# Side-chain replacements in a minibinder for a bacterial HIT family hydrolase

Target, a bacterial HIT family hydrolase: MKRLWAPWRMAYVASAGSAPGCIFCNALAAGDDRKSLVLLRSAHSFLILNASPYTPGHLMSAVNRHVGTVAETTSEELADVMRLVAVATSTLAAEYRADGFNIGINQGRVAGAGIEDHLHVHVVPRWHGDSNFMPVLGQVRVLPEALEVTYDRLRSRRGG

Starting minibinder, 64 residues: SKYAKLTEEKLDLFVKYILEFIKNHLPGFKMALLTFDKDGKAVYYIIDKDDNLFRYEGDKLIKL

Backbone model:
Amino acid sequence: MKRLWAPWRMAYVASAGSAPGCIFCNALAAGDDRKSLVLLRSAHSFLILNASPYTPGHLMSAVNRHVGTVAETTSEELADVMRLVAVATSTLAAEYRADGFNIGINQGRVAGAGIEDHLHVHVVPRWHGDSNFMPVLGQVRVLPEALEVTYDRLRSRRGG
Amino acid sequence: SKYAKLTEEKLDLFVKYILEFIKNHLPGFKMALLTFDKDGKAVYYIIDKDDNLFRYEGDKLIKL
Repeated sequence: MKRLWAPWRMAYVASAGSAPGCIFCNALAAGDDRKSLVLLRSAHSFLILNASPYTPGHLMSAVNRHVGTVAETTSEELADVMRLVAVATSTLAAEYRADGFNIGINQGRVAGAGIEDHLHVHVVPRWHGDSNFMPVLGQVRVLPEALEVTYDRLRSRRGG
Repeated sequence: SKYAKLTEEKLDLFVKYILEFIKNHLPGFKMALLTFDKDGKAVYYIIDKDDNLFRYEGDKLIKL
């Protein structure tokens, strides 16, 4: 029955219920990347750490403009978003020894994508054998590392 | 380094062919997913506006 599973949707539904406005726009505007968990800024996109308790190293590449669909993006914006996805996969492979990745986009309010209608690409690391233990079933934290520690590890690796 | 180049090629295909394709033909899609199977082969899934699940393969959408 469940052929595809999107763990990032469950975590965000819980968190997004309390956030005023767009969390992506707020993160860009805040001017404090460490507090907002912004790892890297680019001309059309930025890389941000998901505050999910269920998946270590769950990253998102978000377009800078507040647009909700791929159709609304320019080719330059989409290419830049996906370039940061490549940066995310390389960084996660090096830092967390990820064996693979699920990379996906949810769009449209009809799909129940939460209160943030701002296009972003999820990067969810996978480890060999983890398909039966993914924390999206939601009851146990898989990695108890503090988000600040994860941020510092990933930020120090992003430049090479 | 050839593994890094292969990863970039898979993501570039995702952008150039799959996302641009669904942008033009399925603009209301709910989900587009790139994953890798146990053999490391790239697998591409799409959920359209009507909750139909497809696999994108060989320039075709194959309904699952």

The site combines a largely nonpolar helical surface of the target (V70, A71, L78, M82, V85, A86, T89) with a strand region running from D99 to Q107. The binder lays its first helix against this surface, while its K30, A32 and L34 form backbone hydrogen bonds with target Q107, I105 and I103, respectively.

Every structure and binding effect described here is a computed prediction, not a measurement. Each variant is made from the best design so far, the incumbent, and compared with it.

## K30E

What does K30E, a charge reversal in the binder's first strand, do? It is predicted to be neutral, and the incumbent stays. E30 keeps the backbone hydrogen bond to target Q107 and adds a salt bridge to target R9. Elsewhere, binder D51 pairs with target R3, and binder T7 reaches target T89 and F101. Exposed charge pairs compete with water, which may explain why these additions bring no clear gain.

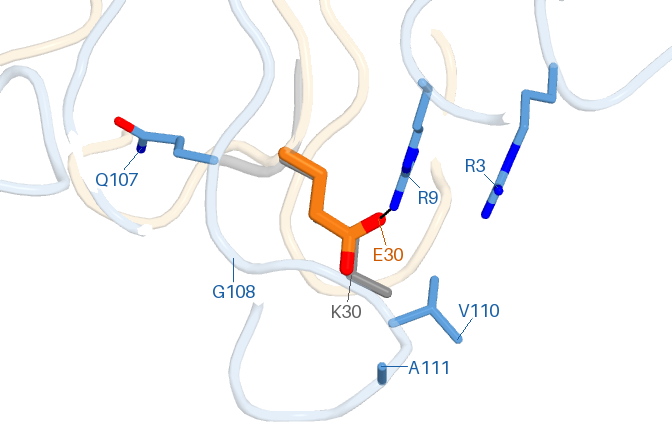
K30E near target R3, R9 and Q107, with the old side chain gray, the new one orange and target residues blue. Dashes in these pictures mark polar contacts in a single prediction; the description keeps to bonds found in a majority of the models.

## M31K

How does the binder respond to M31K in the same strand? Predicted affinity is much lower, and M31 is retained. The methionine only grazes target L4, I105 and N106, yet the lysine variant cannot be placed reliably on the target. Such light contacts do not explain the loss; a charge here may disturb the binder's own packing.

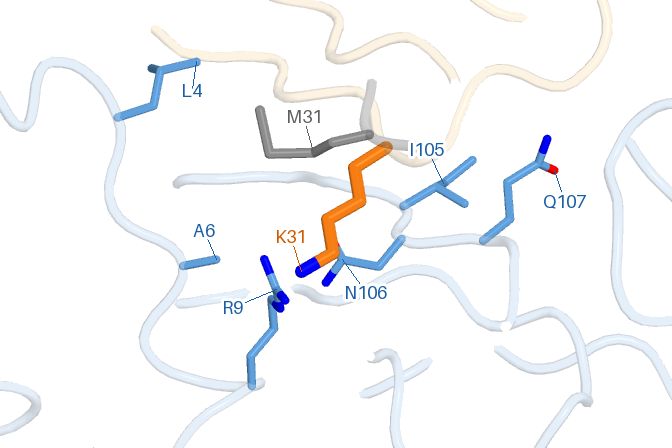
M31K overlaid on the incumbent's pose, near target L4, I105 and N106.

## Y17F

What follows from Y17F, which removes a hydroxyl from the first helix? The variant is a far better predicted binder and becomes the incumbent. Neither ring touches the target consistently, but neighbouring binder residues gain nonpolar contacts: L11 with target M82, F14 with target I105, and I18 with target V70. Binder K23, P27 and Y45 give up contacts with target V70, Q107 and L4, respectively. The effect appears indirect, perhaps through the way the helix settles against the rest of the binder.

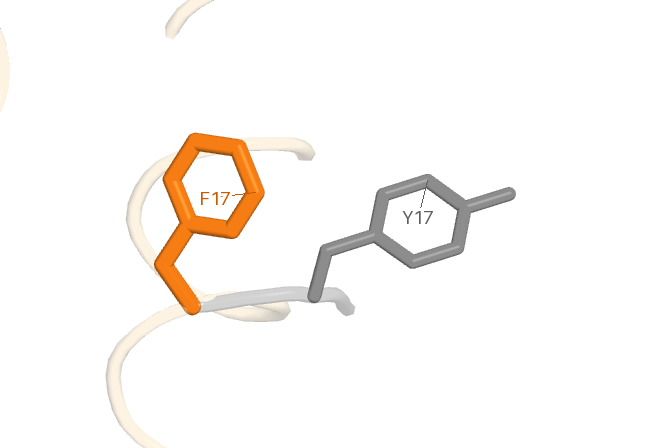
Y17F, with the earlier binder overlaid on the variant's pose and no target residue near enough to draw.

## L19Y/F29Y

How does L19Y/F29Y, with a tyrosine in both the first helix and the following loop, compare? It is predicted to be strongly deleterious and is set aside. In the incumbent, L19 rests against target L78, while F29 lies against target V70, I105 and Q107 and hydrogen-bonds to Q107 through its backbone. The variant has no dependable binding arrangement. Extra bulk and hydroxyls may suit these mostly nonpolar surroundings poorly, but the two replacements cannot be judged separately.

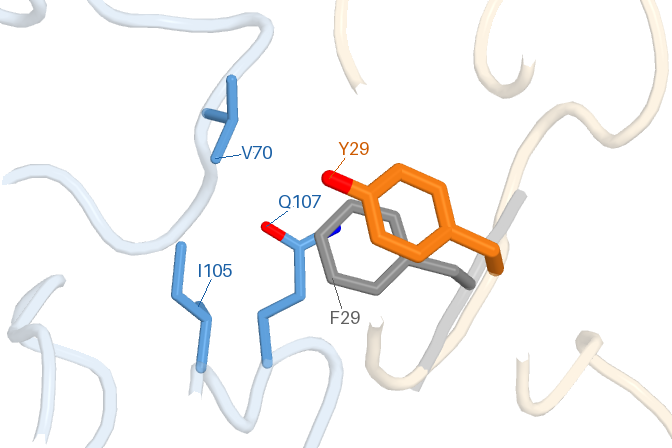
F29Y from L19Y/F29Y, overlaid on the incumbent's pose beside target V70, I105 and Q107.

## L19F/F36Y

What happens with L19F/F36Y? Predicted affinity drops sharply, so the incumbent stands. F19 loses the leucine's contact with target L78, whereas Y36, in the first strand, keeps target F101 and adds G100. The binder repositions, with its F14 leaving target I105 and its I22 leaving target V70. A ring at 19 may fit poorly, consistent with the L19Y variant, although F36Y could also contribute.

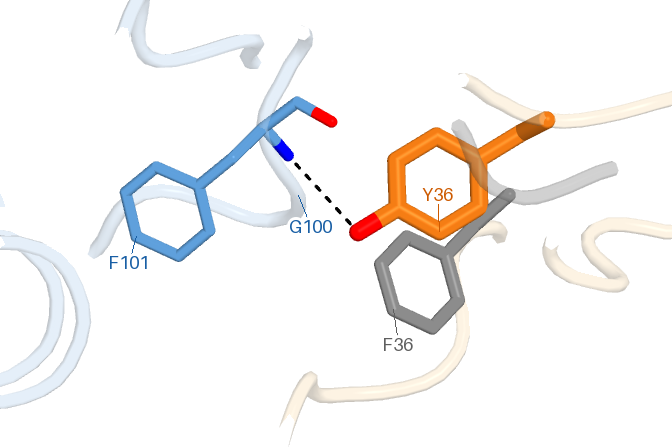
F36Y from L19F/F36Y, beside target G100 and F101.

## F14L/F36Y

Where does F14L/F36Y leave the design? It is a much poorer predicted binder and is not kept. Binder F14 normally reaches from the helix to target I103 and I105, and binder F36 meets target F101. With both replaced, the model finds no convincing complex. The smaller leucine may leave a gap, but F36Y is shared with the previous variant and remains a suspect too.

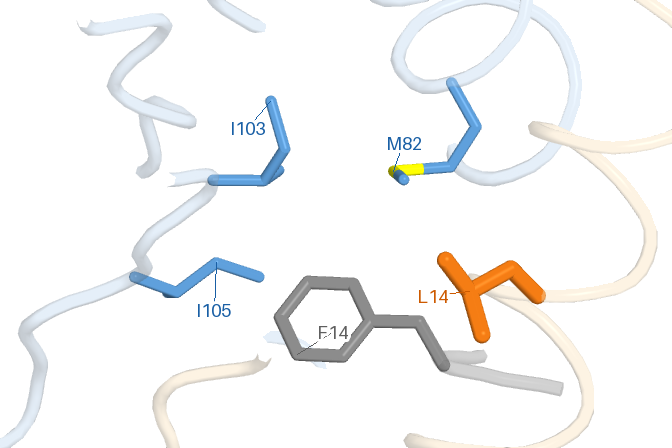
F14L from F14L/F36Y, overlaid on the incumbent's pose near target M82, I103 and I105.

## F29Y/F36R

What is the effect of F29Y/F36R? The pair is predicted to be highly deleterious, and both phenylalanines stay. Binder F29 covers target V70 and I105 at one end of the strand pairing, and F36 meets target F101 at the other. The variant's placement is uncertain. Added polarity at these nonpolar contacts is a plausible cause, though neither replacement is isolated.

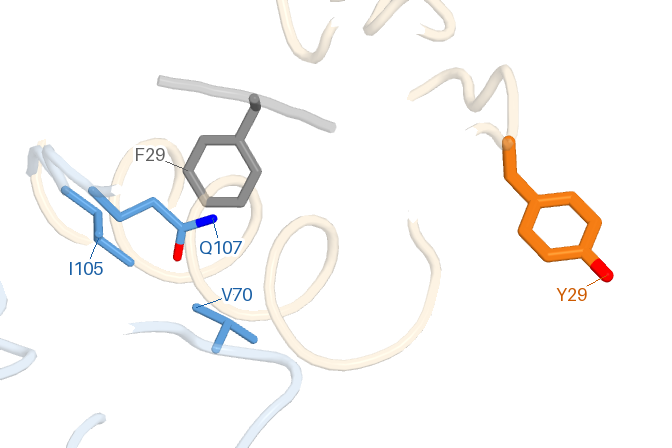
F29Y from F29Y/F36R, overlaid on the incumbent's pose with target V70, I105 and Q107.

## K30W

What does the large ring of K30W do? Predicted affinity is essentially unchanged, and K30 remains. The backbone hydrogen bond to target Q107 survives, although neighbouring binder F29 loses its contacts with target V70 and I105. As with glutamate, the result suggests that position 30 contributes mainly through its backbone.

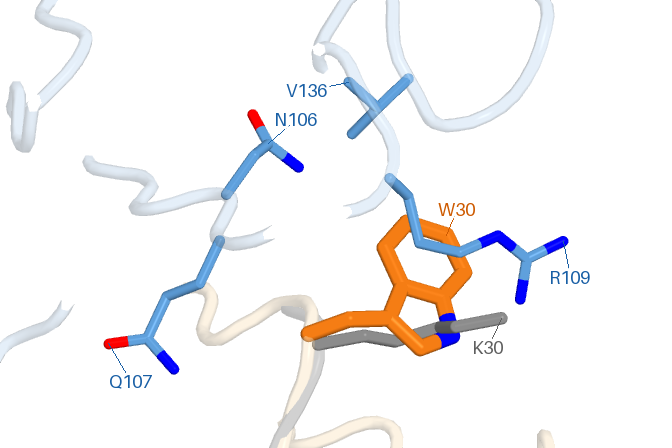
K30W near target N106, Q107, R109 and V136.

## L6V

How does L6V, in the loop before the first helix, fare? It is predicted to be beneficial and joins Y17F in the incumbent. The leucine has no persistent contact with the target, whereas valine nestles against target T89, F101 and I103. Its short, branched side chain probably fits where the target's helix and strand meet, showing how a smaller residue can make more contact.

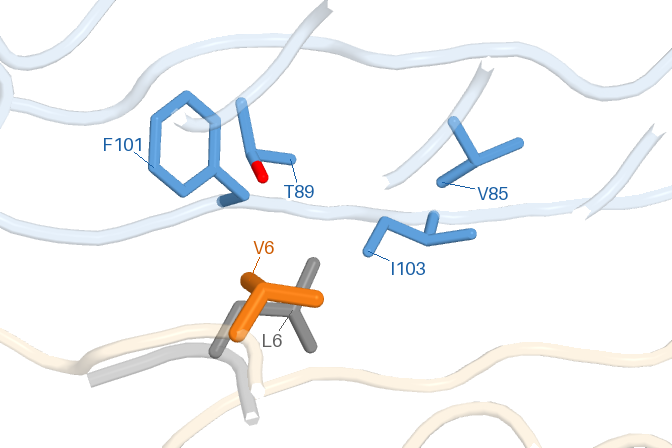
L6V beside target V85, T89, F101 and I103.

## F54Y

What comes of F54Y in the third strand? The replacement is predicted to be neutral and is not carried forward. Neither ring engages the target consistently, so the hydroxyl has no evident partner there. Binder L19 loses touch with target L78, without a clear cost.

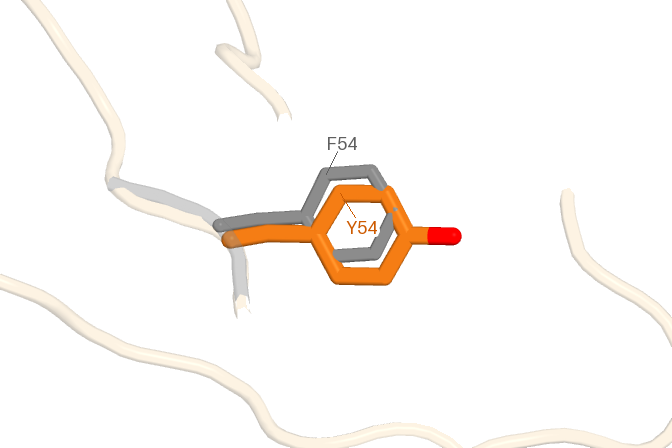
F54Y, with no target residue near enough to draw.

## L11K

How does L11K affect the first helix's fit? Predicted affinity falls steeply, and L11 is kept. The leucine sits against target V85 and A86, while the lysine variant has no reliable position on the target. These nonpolar side chains offer nothing to compensate a buried charge, the likely reason for the loss.

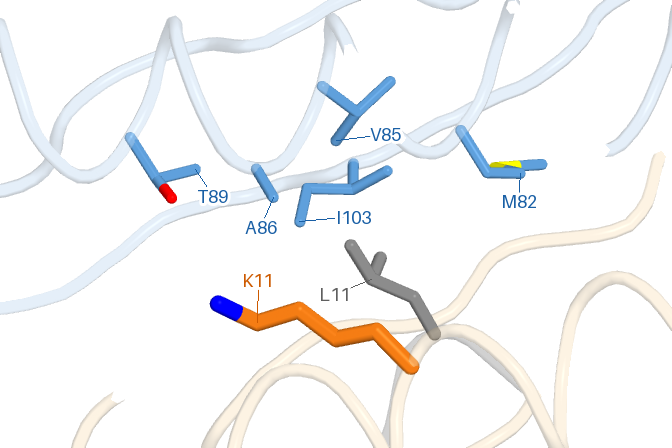
L11K overlaid on the incumbent's pose, near target M82, V85, A86, T89 and I103.

## L11M/L34I

What about L11M/L34I, two conservative replacements? Together they give a far poorer predicted binder, which is discarded. M11 trades target A86 for M82 and I103 while keeping V85, and I34 preserves both the backbone bonding and the side-chain contact with target I103. The binder moves, however: its S1, Y3 and T7 find target S90, A93 and A86, while its V6 leaves target T89 and F101 and its Y3 leaves target D99. Shape may matter here as well as hydrophobicity, but either replacement could be responsible.

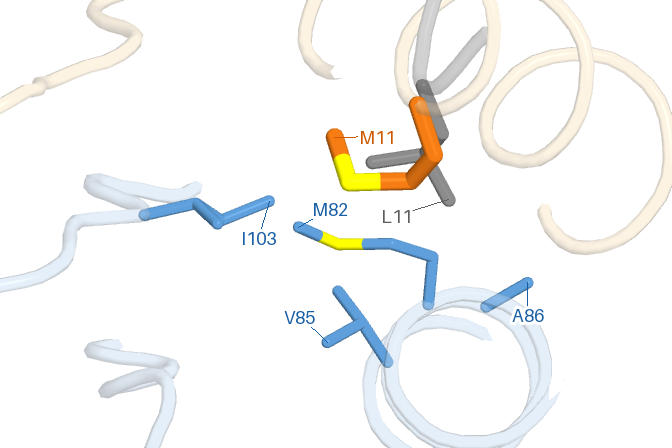
L11M from L11M/L34I, beside target M82, V85, A86 and I103.

## T35I

What does T35I change in the first strand? Predicted affinity stays about level, and T35 is retained. Threonine hydrogen-bonds to target N102; isoleucine cannot do so through its side chain and only brushes target F101 and N102. The binder again moves, with V6 leaving target T89 and F101 as Y3 reaches target A93 and F101 and T7 reaches target A86. Those gains may offset the losses. A similar rearrangement accompanies L11M/L34I, so movement alone does not explain that variant's result.

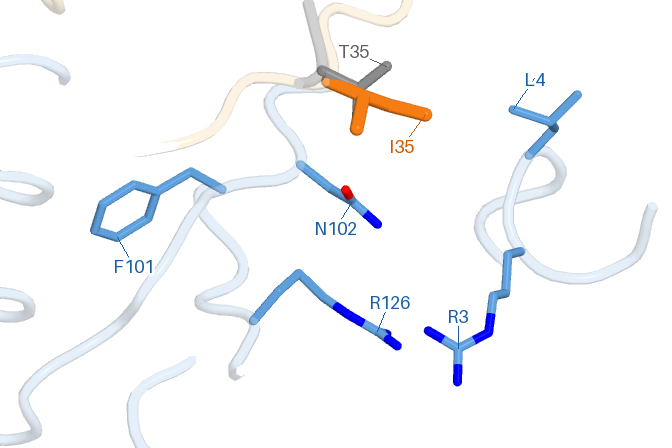
T35I near target L4, F101 and N102.

## L33M

How does L33M, also in the first strand, compare? It is predicted to be neutral, leaving the incumbent in place. The leucine touches target N102, while the flexible methionine reaches target W8 instead, and binder L19 loses target L78. One modest contact seems able to substitute for another here.

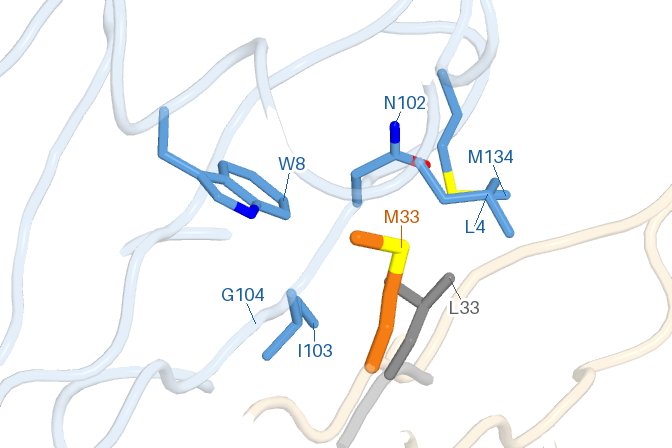
L33M near target L4, W8 and N102.

## K30V

What does the branched side chain of K30V do? The variant is neither a better nor a poorer predicted binder, so lysine stays. The backbone bond to target Q107 persists, and binder L19 again loses target L78. Acidic, aromatic and small nonpolar replacements all perform like lysine, as expected if the main chain does the work.

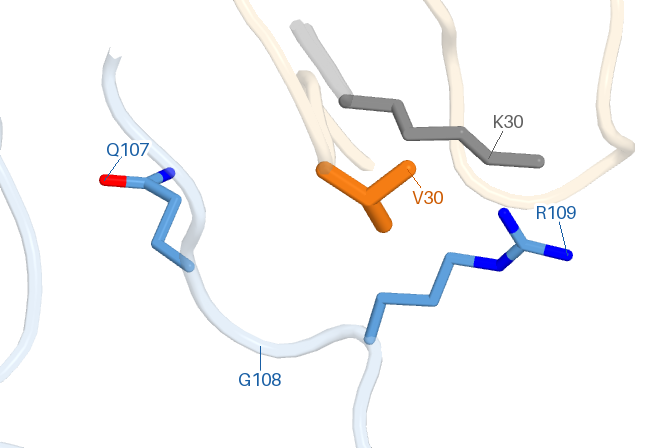
K30V beside target Q107, G108 and R109.

## F29R

What happens with F29R on its own? It is predicted to be strongly deleterious and is rejected. Binder F29 lies across target V70, I105 and Q107, with a backbone bond to Q107; with arginine, no trustworthy complex emerges. This single replacement shows that the side chain at 29 matters to the prediction. A charged group is probably a poor cover for valine and isoleucine, consistent with the results for both variants carrying the more polar Y29.

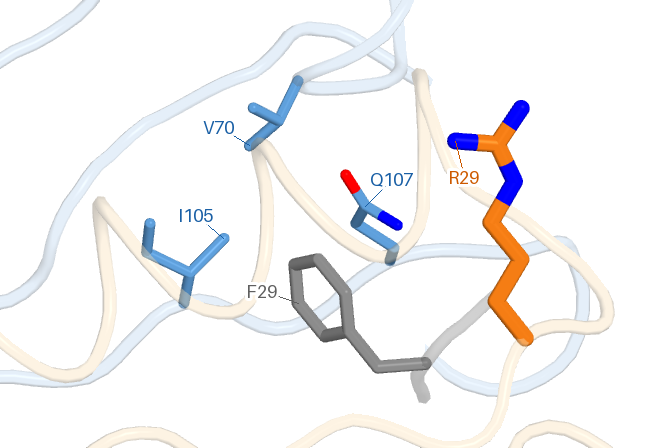
F29R overlaid on the incumbent's pose, with target V70, I105 and Q107.

## V6L/I22Q

How does V6L/I22Q, which restores the original residue at 6 and alters the first helix, fare? Predicted affinity is lower, and the incumbent holds. L6 gives up valine's contacts with target T89, F101 and I103, although binder Y3 reaches target F101 and A93 and binder T7 reaches target T89. Q22 exchanges a nonpolar contact with target V70 for a hydrogen bond to target Q107. Undoing L6V could account for the decline, so the glutamine's own effect is unclear.

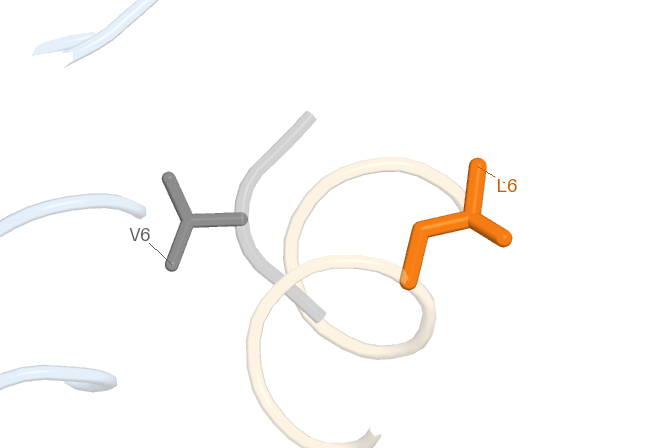
V6L from V6L/I22Q, with the earlier binder overlaid on the variant's pose and no target residue near enough to draw.

## K10D/L26P

What results from K10D/L26P, in the first helix and the loop after it? The pair is predicted to be beneficial and enters the incumbent alongside L6V and Y17F. Neither position contacts the target consistently, before or after, so contacts do not explain the gain. Proline may stiffen the loop leading to binder F29, and aspartate may favor the start of the helix, but neither can be credited alone.

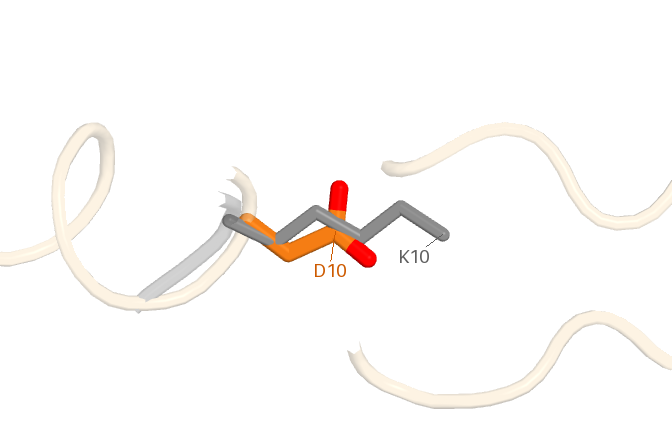
K10D from K10D/L26P, with no target residue near enough to draw.

## V6I/F29L

What do the nonpolar replacements V6I/F29L do? They make a poorer predicted binder and are not adopted. I6 keeps target T89 but loses F101 and I103. L29 keeps its contact and backbone bond with target Q107 but no longer reaches V70 or I105. Isoleucine may be too large for one spot and leucine too small for the other, though their shares of the loss are unknown.

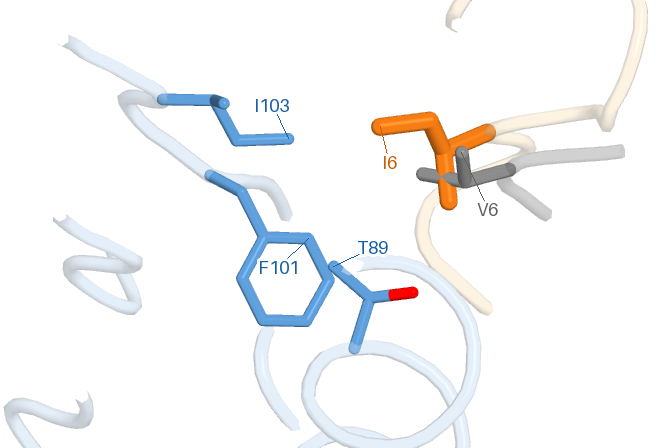
V6I from V6I/F29L, beside target T89, F101 and I103.

## The resulting design and what the target favors

The best design carries L6V/K10D/Y17F/L26P. It is a far better predicted binder than the starting sequence, and its interface is modelled with confidence.

Final sequence: SKYAKVTEEDLDLFVKFILEFIKNHPPGFKMALLTFDKDGKAVYYIIDKDDNLFRYEGDKLIKL

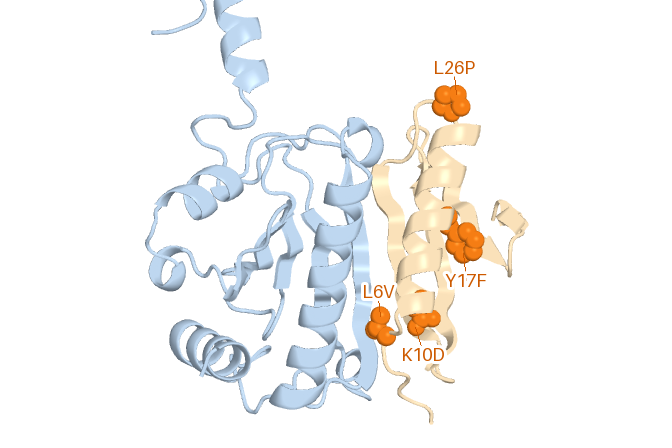
The whole final complex, with the target pale blue, the binder pale orange and side chains that differ from the start as orange spheres.

The predictions favor a strand pairing flanked by closely fitted nonpolar side chains. Binder positions 30, 32 and 34 bond through their backbones to target Q107, I105 and I103. The side chain at 30 can vary widely, and L33 and T35, both facing target N102, each tolerate the replacement tried.

Along the helix, binder L11 meets target M82, V85 and A86, and F14 meets target M82 and I103. Binder V15 and L19 cover target L78, while I18 and I22 cover target V70. At either end of the helix, the predictions favor a small valine at 6, against target T89, F101 and I103, and phenylalanine at 29, against target V70, I105 and Q107. Away from the interface, they favor phenylalanine over tyrosine at 17, and D10 and P26 as a pair.

The clearest things to avoid are positive charges at binder positions 11, 29 and 31. Paired replacements also argue, less directly, against rings at 19, leucine at 14 or 29, more polar residues at 29 or 36, and combining L11M with L34I. In these predictions, an added salt bridge or hydrogen bond is no assurance of a gain, and preserving the nonpolar fit is the safer guide.